# Tuning a nanobody against bacterial ATP synthase subunit delta

The target is the delta subunit of a bacterial ATP synthase: MAEKVTIARPYAKAAFEFAREHGALARWSDFLANASAIVTDDRVAKLLLSPRVMPADLVEVIAGVCADSSGESPDKSANETLDEPMSNFLETLAHNRRLALLPQVAAIFETLRADVENIADVQVTSAMVLDDVQRTRLRDALAKRLKREVRLHVDIDPSLIGGAIVRCGDFVIDGSLKARLQRLATELTH

The starting binder is a 125-residue nanobody: QVQLQESGGGLVQAGGSLRLSCTTSGFTFRIYLISWFRQAPGEEREFVGAILSGGSSPDYADSVKGRFTISRDNAKNTFYLQMNSLKTEDTAVYYCAALGFVYNTGGFVRPTEYWGQGTQVTVSS

Co-folded model of the target and the binder:
Amino acid sequence: MAEKVTIARPYAKAAFEFAREHGALARWSDFLANASAIVTDDRVAKLLLSPRVMPADLVEVIAGVCADSSGESPDKSANETLDEPMSNFLETLAHNRRLALLPQVAAIFETLRADVENIADVQVTSAMVLDDVQRTRLRDALAKRLKREVRLHVDIDPSLIGGAIVRCGDFVIDGSLKARLQRLATELTH
Amino acid sequence: QVQLQESGGGLVQAGGSLRLSCTTSGFTFRIYLISWFRQAPGEEREFVGAILSGGSSPDYADSVKGRFTISRDNAKNTFYLQMNSLKTEDTAVYYCAALGFVYNTGGFVRPTEYWGQGTQVTVSS
Repeated sequence: MAEKVTIARPYAKAAFEFAREHGALARWSDFLANASAIVTDDRVAKLLLSPRVMPADLVEVIAGVCADSSGESPDKSANETLDEPMSNFLETLAHNRRLALLPQVAAIFETLRADVENIADVQVTSAMVLDDVQRTRLRDALAKRLKREVRLHVDIDPSLIGGAIVRCGDFVIDGSLKARLQRLATELTH
Repeated sequence: QVQLQESGGGLVQAGGSLRLSCTTSGFTFRIYLISWFRQAPGEEREFVGAILSGGSSPDYADSVKGRFTISRDNAKNTFYLQMNSLKTEDTAVYYCAALGFVYNTGGFVRPTEYWGQGTQVTVSS
């Protein structure tokens, strides 16, 4: 159990870094989840242990199933083949006879993804410049309310006359003055 | 409608041969694994062998290695179990089973197994 996680970790980190660099975390999450489900099926798991079954045959099964998934490929009408980086990843695991580690790889990948996505990007449109104290108080208040680390993106829009608009996803707070921003920071800490 | 149909069973003398067929039809998804099982009266179902749909090297139970051979004809959607040097202990109902993976509405795969009705093989001494 713990030994499988240790061996799986470098593979999961490699997949994670590749996926993050290419803006593909969601696609890789789905791929790894499905690949994990395939190799944990009792019938497939038995074949993973057989010395007569070629690893390339098992890669073909996993890649074929994952390519059959609908909706996530930009060009699913031409060829329903798995993306080349994902196929290469499976081939690397297969070459090292480590396809059975896909459940551990998937689990570690999700942990790494959750850590990165625990940062909330918050848009603040303010009529006036926020000083460092105000930014810190707002960031800390939002972090407590959202239970996530917060990265503020501040834009200045003098047409607001006064105050600020705070947006994070569907979450919106429309304030008007420095005093309101200070109250907002205080209320979000409670 | 998804169907697996076994054929080729019958009565044969010990030392003889039979070839079983498993014809697949009605599948809207890829079949990835075809397995053969057998069940003698009063016993649990026993694995005989399996072949991946794209694979070149089937896997067999120790009790049948060297005597049984699994092959496929993808053009006919048919898988074969060639049984040679038959013994009385090979007497059983033989089943083929197909494994596929079906996506649920959430986009996750679910393994799904389909079984044939079975064909009787009787080996007389």

All structures and outcomes here are computed predictions, untested at the bench. Residues are numbered sequentially along each chain, without an antibody numbering scheme.

The target site has a hydrophobic middle, including Ile38, Leu47, Leu58, Val61 and Val65, bordered by polar residues such as Asn34, Arg43, Asp57 and Asp68. All three binding loops of the nanobody reach it: CDR1 through Tyr32 and Leu33, CDR2 through Leu52, and CDR3 through residues including Phe101, Tyr103 and Val109. Each round mutates the working design, the best nanobody so far, and is judged against it.

## Round 1: isoleucine in place of Leu52, threonine in place of Pro58

This CDR2 pair gives a better predicted binder and is carried forward. Ile52 meets target Leu47, Asp57 and Leu58 as leucine did, and Thr58 only grazes the surface. The new contacts belong to binder Ser57, which rests against target Val53 and hydrogen-bonds to Met54 and Asp57. Removing a rigid proline may let the loop settle, though neither mutation is tested alone.

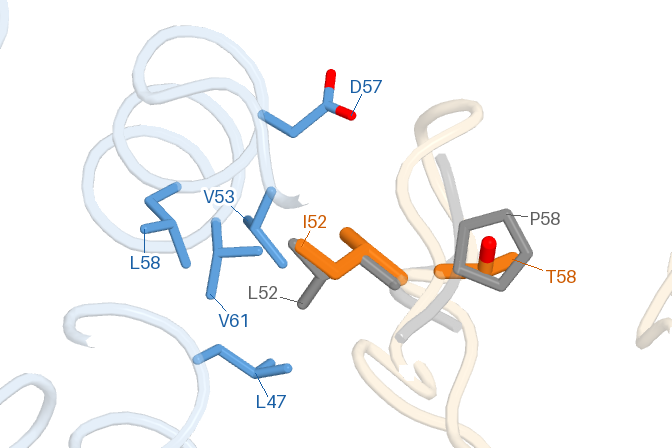
Isoleucine in place of Leu52 and threonine in place of Pro58, old side chains gray and new orange, with target Leu47, Val53 and Asp57 in blue. The close-ups each come from a single predicted structure, whose polar contacts are dashed; only those that persist from model to model count as bonds in the text.

## Round 2: proline in place of Ile31

The result is a poorer predicted binder. Neither residue makes a lasting target contact, so contacts do not explain the loss. Proline may restrict the CDR1 backbone unfavorably.

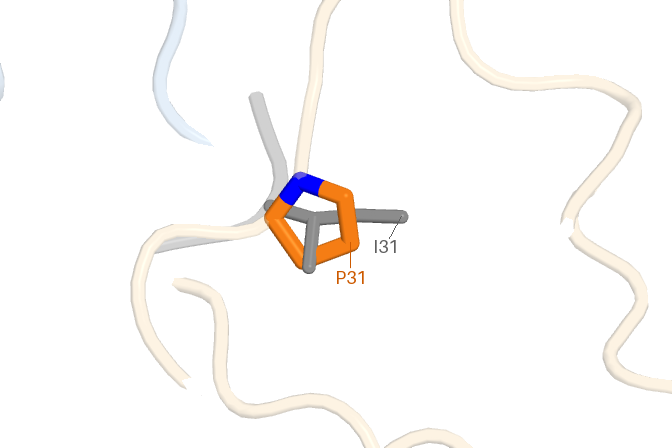
Proline in place of Ile31, with no target residue near enough to draw.

## Round 3: leucine in place of Arg30, phenylalanine in place of Leu33, glycine in place of Ile52

Together these make a far poorer predicted binder, with no reliable placement on the target. Previously, binder Arg30 hydrogen-bonds to target Ser77, while binder Leu33 and Ile52 both cover target Leu47. Enlarging one hydrophobic side chain and removing the other may spoil that fit.

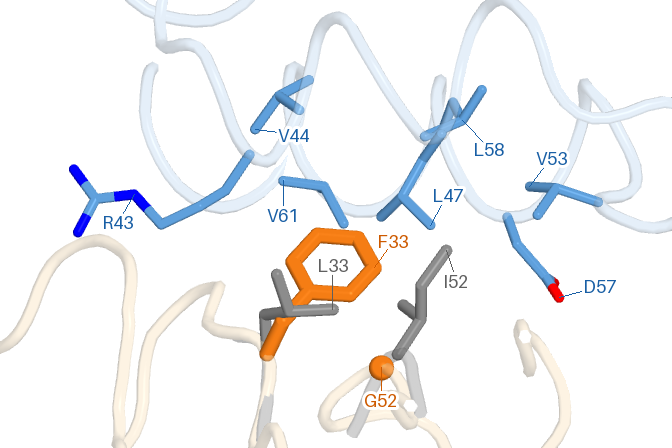
Phenylalanine in place of Leu33 and glycine in place of Ile52, overlaid on the earlier pose beside target Leu47 and Leu58.

## Round 4: phenylalanine in place of Ile52, histidine in place of Leu99, glutamine in place of Tyr103

This variant is a poorer predicted binder. Phe52 trades target Asp57 for Val53, while His99 stays against target Arg43. Gln103 loses the tyrosine's contacts with target Val65 and Asp68, and binder Tyr32 also releases Val65. Thinner coverage of that valine is one plausible cost.

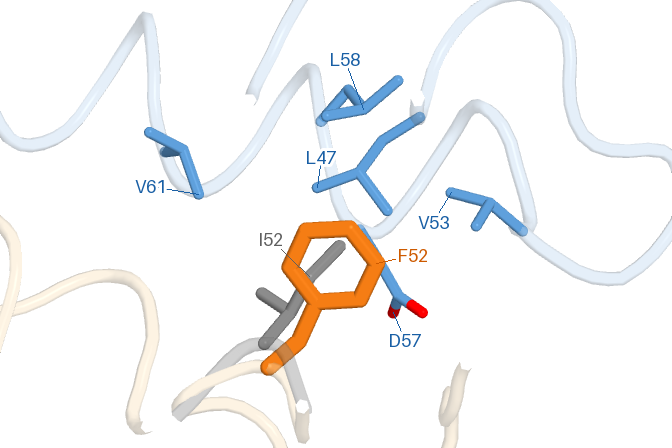
Phenylalanine in place of Ile52, near target Leu47, Val53 and Leu58.

## Round 5: histidine in place of both Leu33 and Phe108

The two histidines yield a poorer predicted binder. Leu33 lies against target Leu47 and Phe108 against target Ala33, whereas their more polar replacements only brush the surface. Binder Gly107 also loses its backbone hydrogen bond to target Asn34.

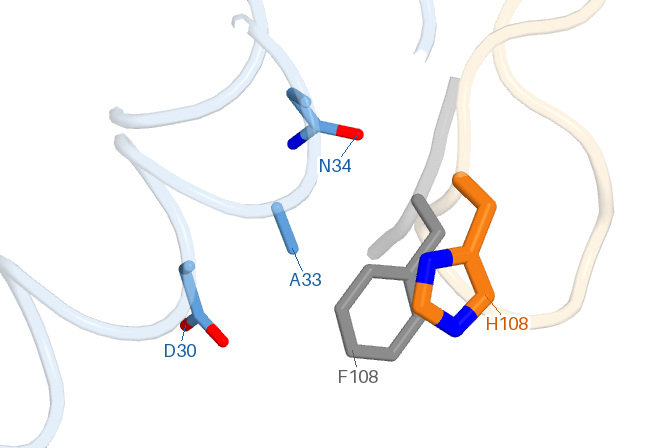
Histidine in place of Phe108, near target Asp30, Ala33 and Asn34.

## Round 6: serine in place of Gly54, asparagine in place of Gly55, leucine in place of Asp59

A far poorer predicted binder results, and its position on the target is uncertain. Leucine cannot reproduce Asp59's salt bridge to target Lys46 or its side-chain hydrogen bonding near target Ser50. The glycines may also permit a CDR2 turn that other residues resist.

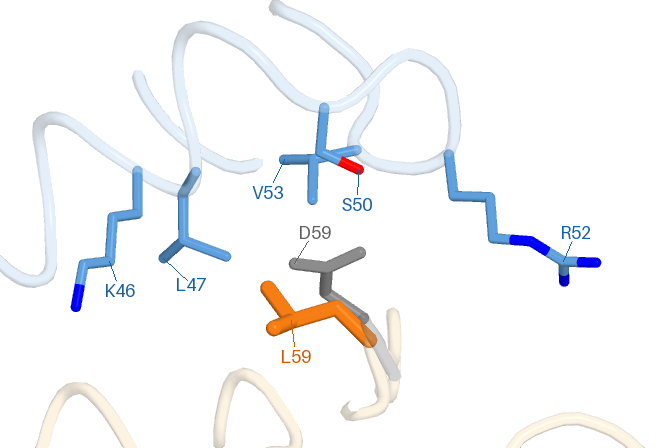
Leucine in place of Asp59, with target Lys46, Ser50 and Arg52.

## Round 7: methionine in place of Ile52, phenylalanine in place of Thr58

This pair makes a poorer predicted binder. Met52 keeps isoleucine's partners, and Phe58 hardly reaches the target. Hydrogen bonds disappear between binder Ser56 and target Asp57, and between binder Asp59 and target Ser50, suggesting that the longer side chains unsettle CDR2.

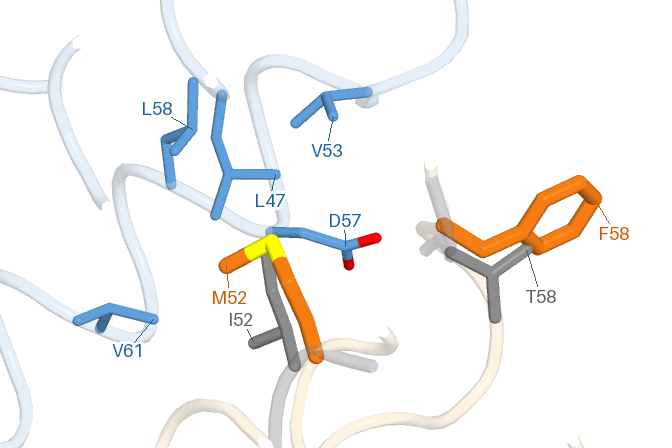
Methionine in place of Ile52 and phenylalanine in place of Thr58, with target Leu47, Val53 and Asp57.

## Round 8: arginine in place of Phe108

This single CDR3 mutation produces a better predicted binder and joins the working design. Arginine retains the contact with target Ala33 and adds a salt bridge to target Asp30. Its hydrocarbon stem can stand in for the ring while bringing positive charge to an acidic edge.

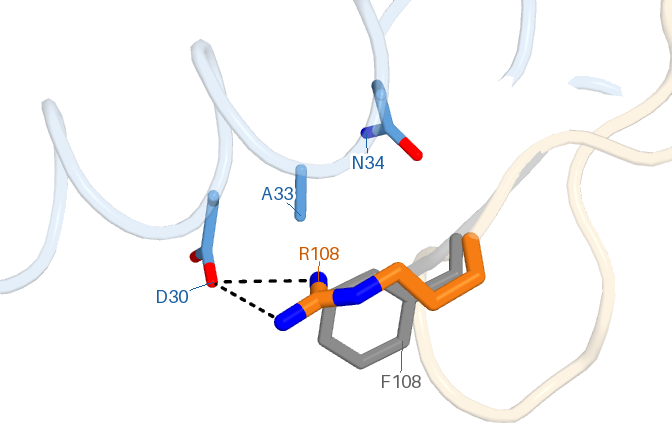
Arginine in place of Phe108, beside target Asp30, Ala33 and Asn34.

## Round 9: tyrosine in place of Phe29, serine in place of Gly55

The variant is a poorer predicted binder. Tyr29 finds no stable partner. Ser55 gains a hydrogen bond to target Asp57, but binder Ser56 loses its own, and binder Ser57 lets go of target Val53 and Met54. A new bond can come at the expense of neighboring ones.

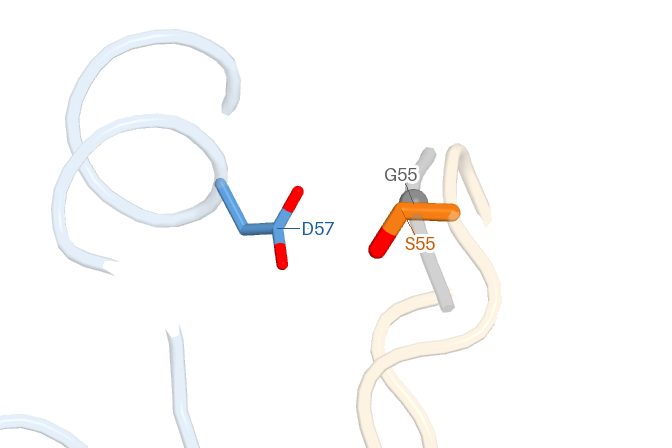
Serine in place of Gly55, beside target Asp57.

## Round 10: leucine in place of Ile52, glutamate in place of Thr112

These mutations leave a poorer predicted binder. Leu52 touches the same target residues as isoleucine, and position 112 makes no lasting contact either way. The cost may be indirect, since binder Tyr32 and Ser56 lose hydrogen bonds to target Gly64 and Asp57, respectively.

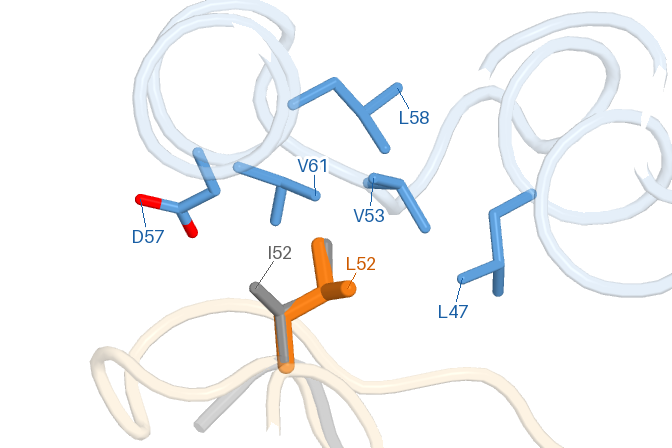
Leucine in place of Ile52, near target Leu47, Asp57 and Leu58.

## Round 11: tyrosine in place of Phe29, threonine in place of Asp59

This is a comparable predicted binder, so the working design stays. Tyr29 again lacks a partner. Thr59 gives up salt bridges to target Lys46 and Arg52 but leans on Leu47, while binder Arg30 pairs with target Glu60. Gains and losses appear to cancel, suggesting that Asp59 is replaceable.

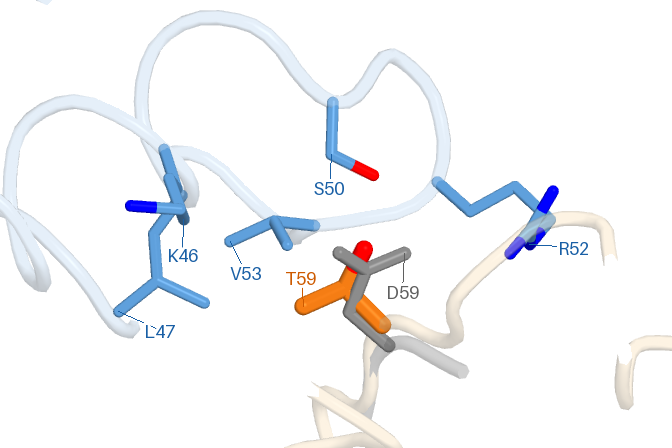
Threonine in place of Asp59, near target Lys46, Leu47 and Arg52.

## Round 12: threonine in place of both Ile52 and Val102, lysine in place of Tyr103

The trio gives a better predicted binder, which becomes the working design. Thr52 exchanges hydrophobic contact with target Leu47 and Leu58 for a hydrogen bond to Asp57. Thr102 only skims target Val65. Lys103 extends along a target loop, hydrogen-bonding to the backbone of Cys66 and Asp68, touching Ser70, and pairing its own backbone with Gly71.

CDR1 rearranges too, with binder Arg30 taking over from Tyr32 at target Gly64. A closer polar match at both edges of the site may explain the gain, but no single mutation can take the credit.

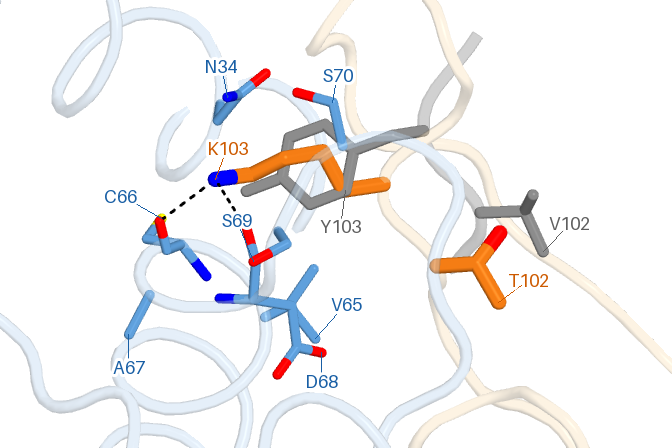
Lysine in place of Tyr103 and threonine in place of Val102, with target Val65, Cys66, Asp68 and Ser70.

## Round 13: tyrosine in place of Phe29, serine in place of Gly55

On the updated working design, the pair from round 9 makes a far poorer predicted binder. Both residues gain contacts, Tyr29 with target Glu60 and Ser55 with target Met54 and Asp57. However, binder Gly54 and Ser56 lose backbone hydrogen bonds to that aspartate, and binder Arg30 loses its bond to target Gly64. The CDR2 turn, now more engaged with Asp57, may have more to lose.

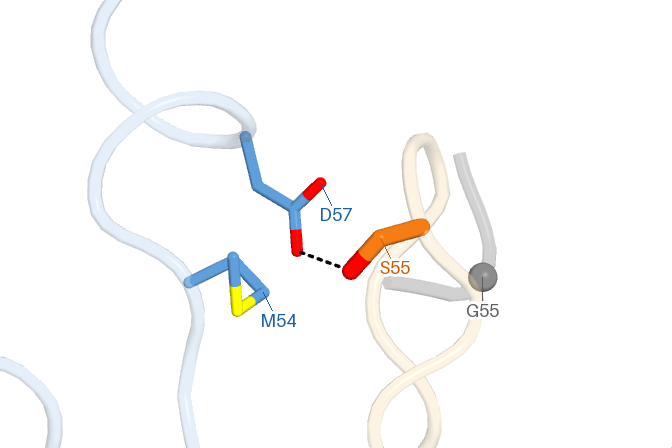
Serine in place of Gly55, beside target Met54 and Asp57.

## Round 14: leucine in place of Val109

This small change gives a far poorer predicted binder, with no dependable bound arrangement. Val109 nestles among target Asn34, Ile38 and Val65, its backbone hydrogen-bonded to the asparagine. Leucine is also hydrophobic but reaches farther, probably too far for this space.

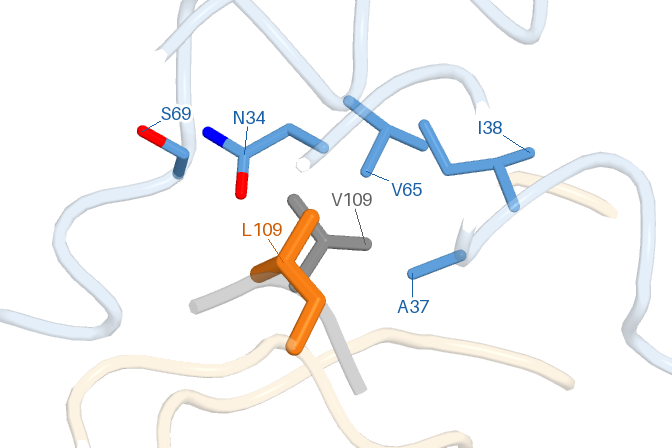
Leucine in place of Val109, with target Asn34, Ile38 and Val65.

## Round 15: tyrosine in place of Phe29, arginine in place of Lys103

The outcome is a far poorer predicted binder. Arg103 gains a salt bridge to target Asp30 but loses the backbone pairing with Gly71. Tyr29 moves against target Gly64 and Asp68, while binder Arg30 leaves target Gly64 and Pro74. The tyrosine may be competing with its own neighbor.

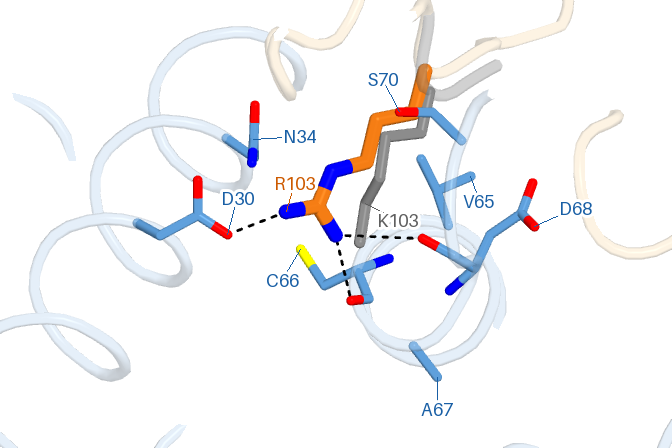
Arginine in place of Lys103, near target Asp30, Cys66 and Asp68.

## Round 16: isoleucine in place of Thr52, arginine in place of Lys103

This combination is a poorer predicted binder, and the nanobody shifts on the target. Ile52 regains target Leu47 and Leu58 but forfeits the hydrogen bond to Asp57. Arg103 still bonds to the target backbone, yet loses Ser70 and Gly71. Binder Arg30 again leaves target Gly64, so either mutation may be undoing the arrangement from round 12.

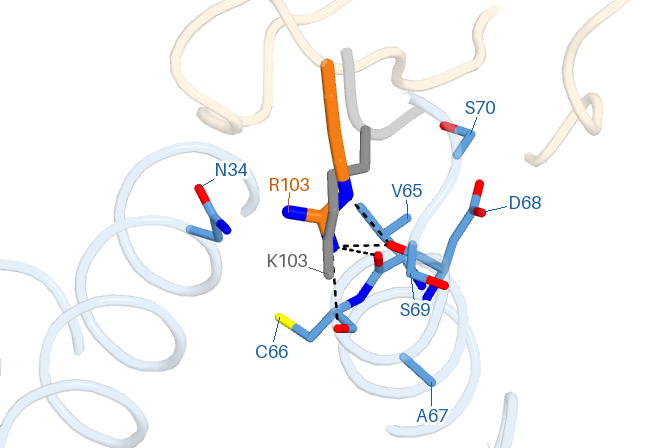
Arginine in place of Lys103, near target Val65, Cys66 and Asp68.

## Round 17: lysine in place of Arg108

Lysine gives an about equally good predicted binder, and arginine is retained. Lys108 only grazes target Asn34 and lacks the salt bridge to Asp30. This refines the lesson of round 8: positive charge nearby may matter more than that particular bridge.

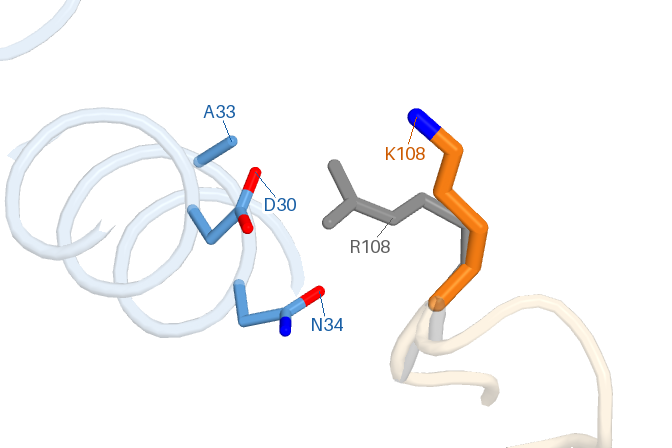
Lysine in place of Arg108, beside target Asp30, Ala33 and Asn34.

## The final design

The best design overall comes from round 12: QVQLQESGGGLVQAGGSLRLSCTTSGFTFRIYLISWFRQAPGEEREFVGAITSGGSSTDYADSVKGRFTISRDNAKNTFYLQMNSLKTEDTAVYYCAALGFTKNTGGRVRPTEYWGQGTQVTVSS

It is a far better predicted binder than the starting nanobody. It carries threonine in place of Leu52, Pro58 and Val102, lysine in place of Tyr103, and arginine in place of Phe108.

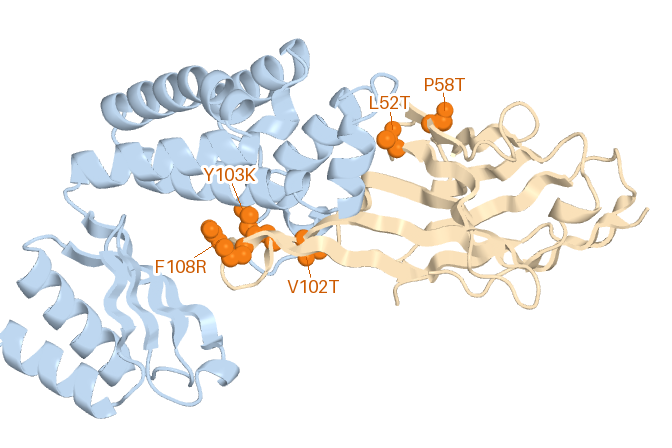
The final complex, with the target pale blue, the binder pale orange and the mutated side chains as orange spheres.

## What this target wants

The predictions favor closely fitted hydrophobic side chains in the middle of the site. Binder Tyr32 and Leu33 cover the patch around target Leu47, while binder Phe101 and Val109 cover target Ile38 and Val65.

At the edges, they favor polar partners. Binder Thr52 and the turn from Gly54 to Ser56 surround target Asp57 with hydrogen bonds. Binder Arg30 and Lys103 hold the target stretch from Gly64 to Pro74, a positive side chain at binder position 108 suits the area near target Asp30, and binder Glu113 pairs with target Arg43.

The clearest things to avoid in the binder are leucine at 109 and proline at 31, each tested alone. Combined mutations also caution against replacing the CDR2 glycines or Leu33, adding bulk at 52, or using arginine at 103. Above all, the predictions favor mutations that preserve the backbone hydrogen bonds to target Asp57 and Asn34.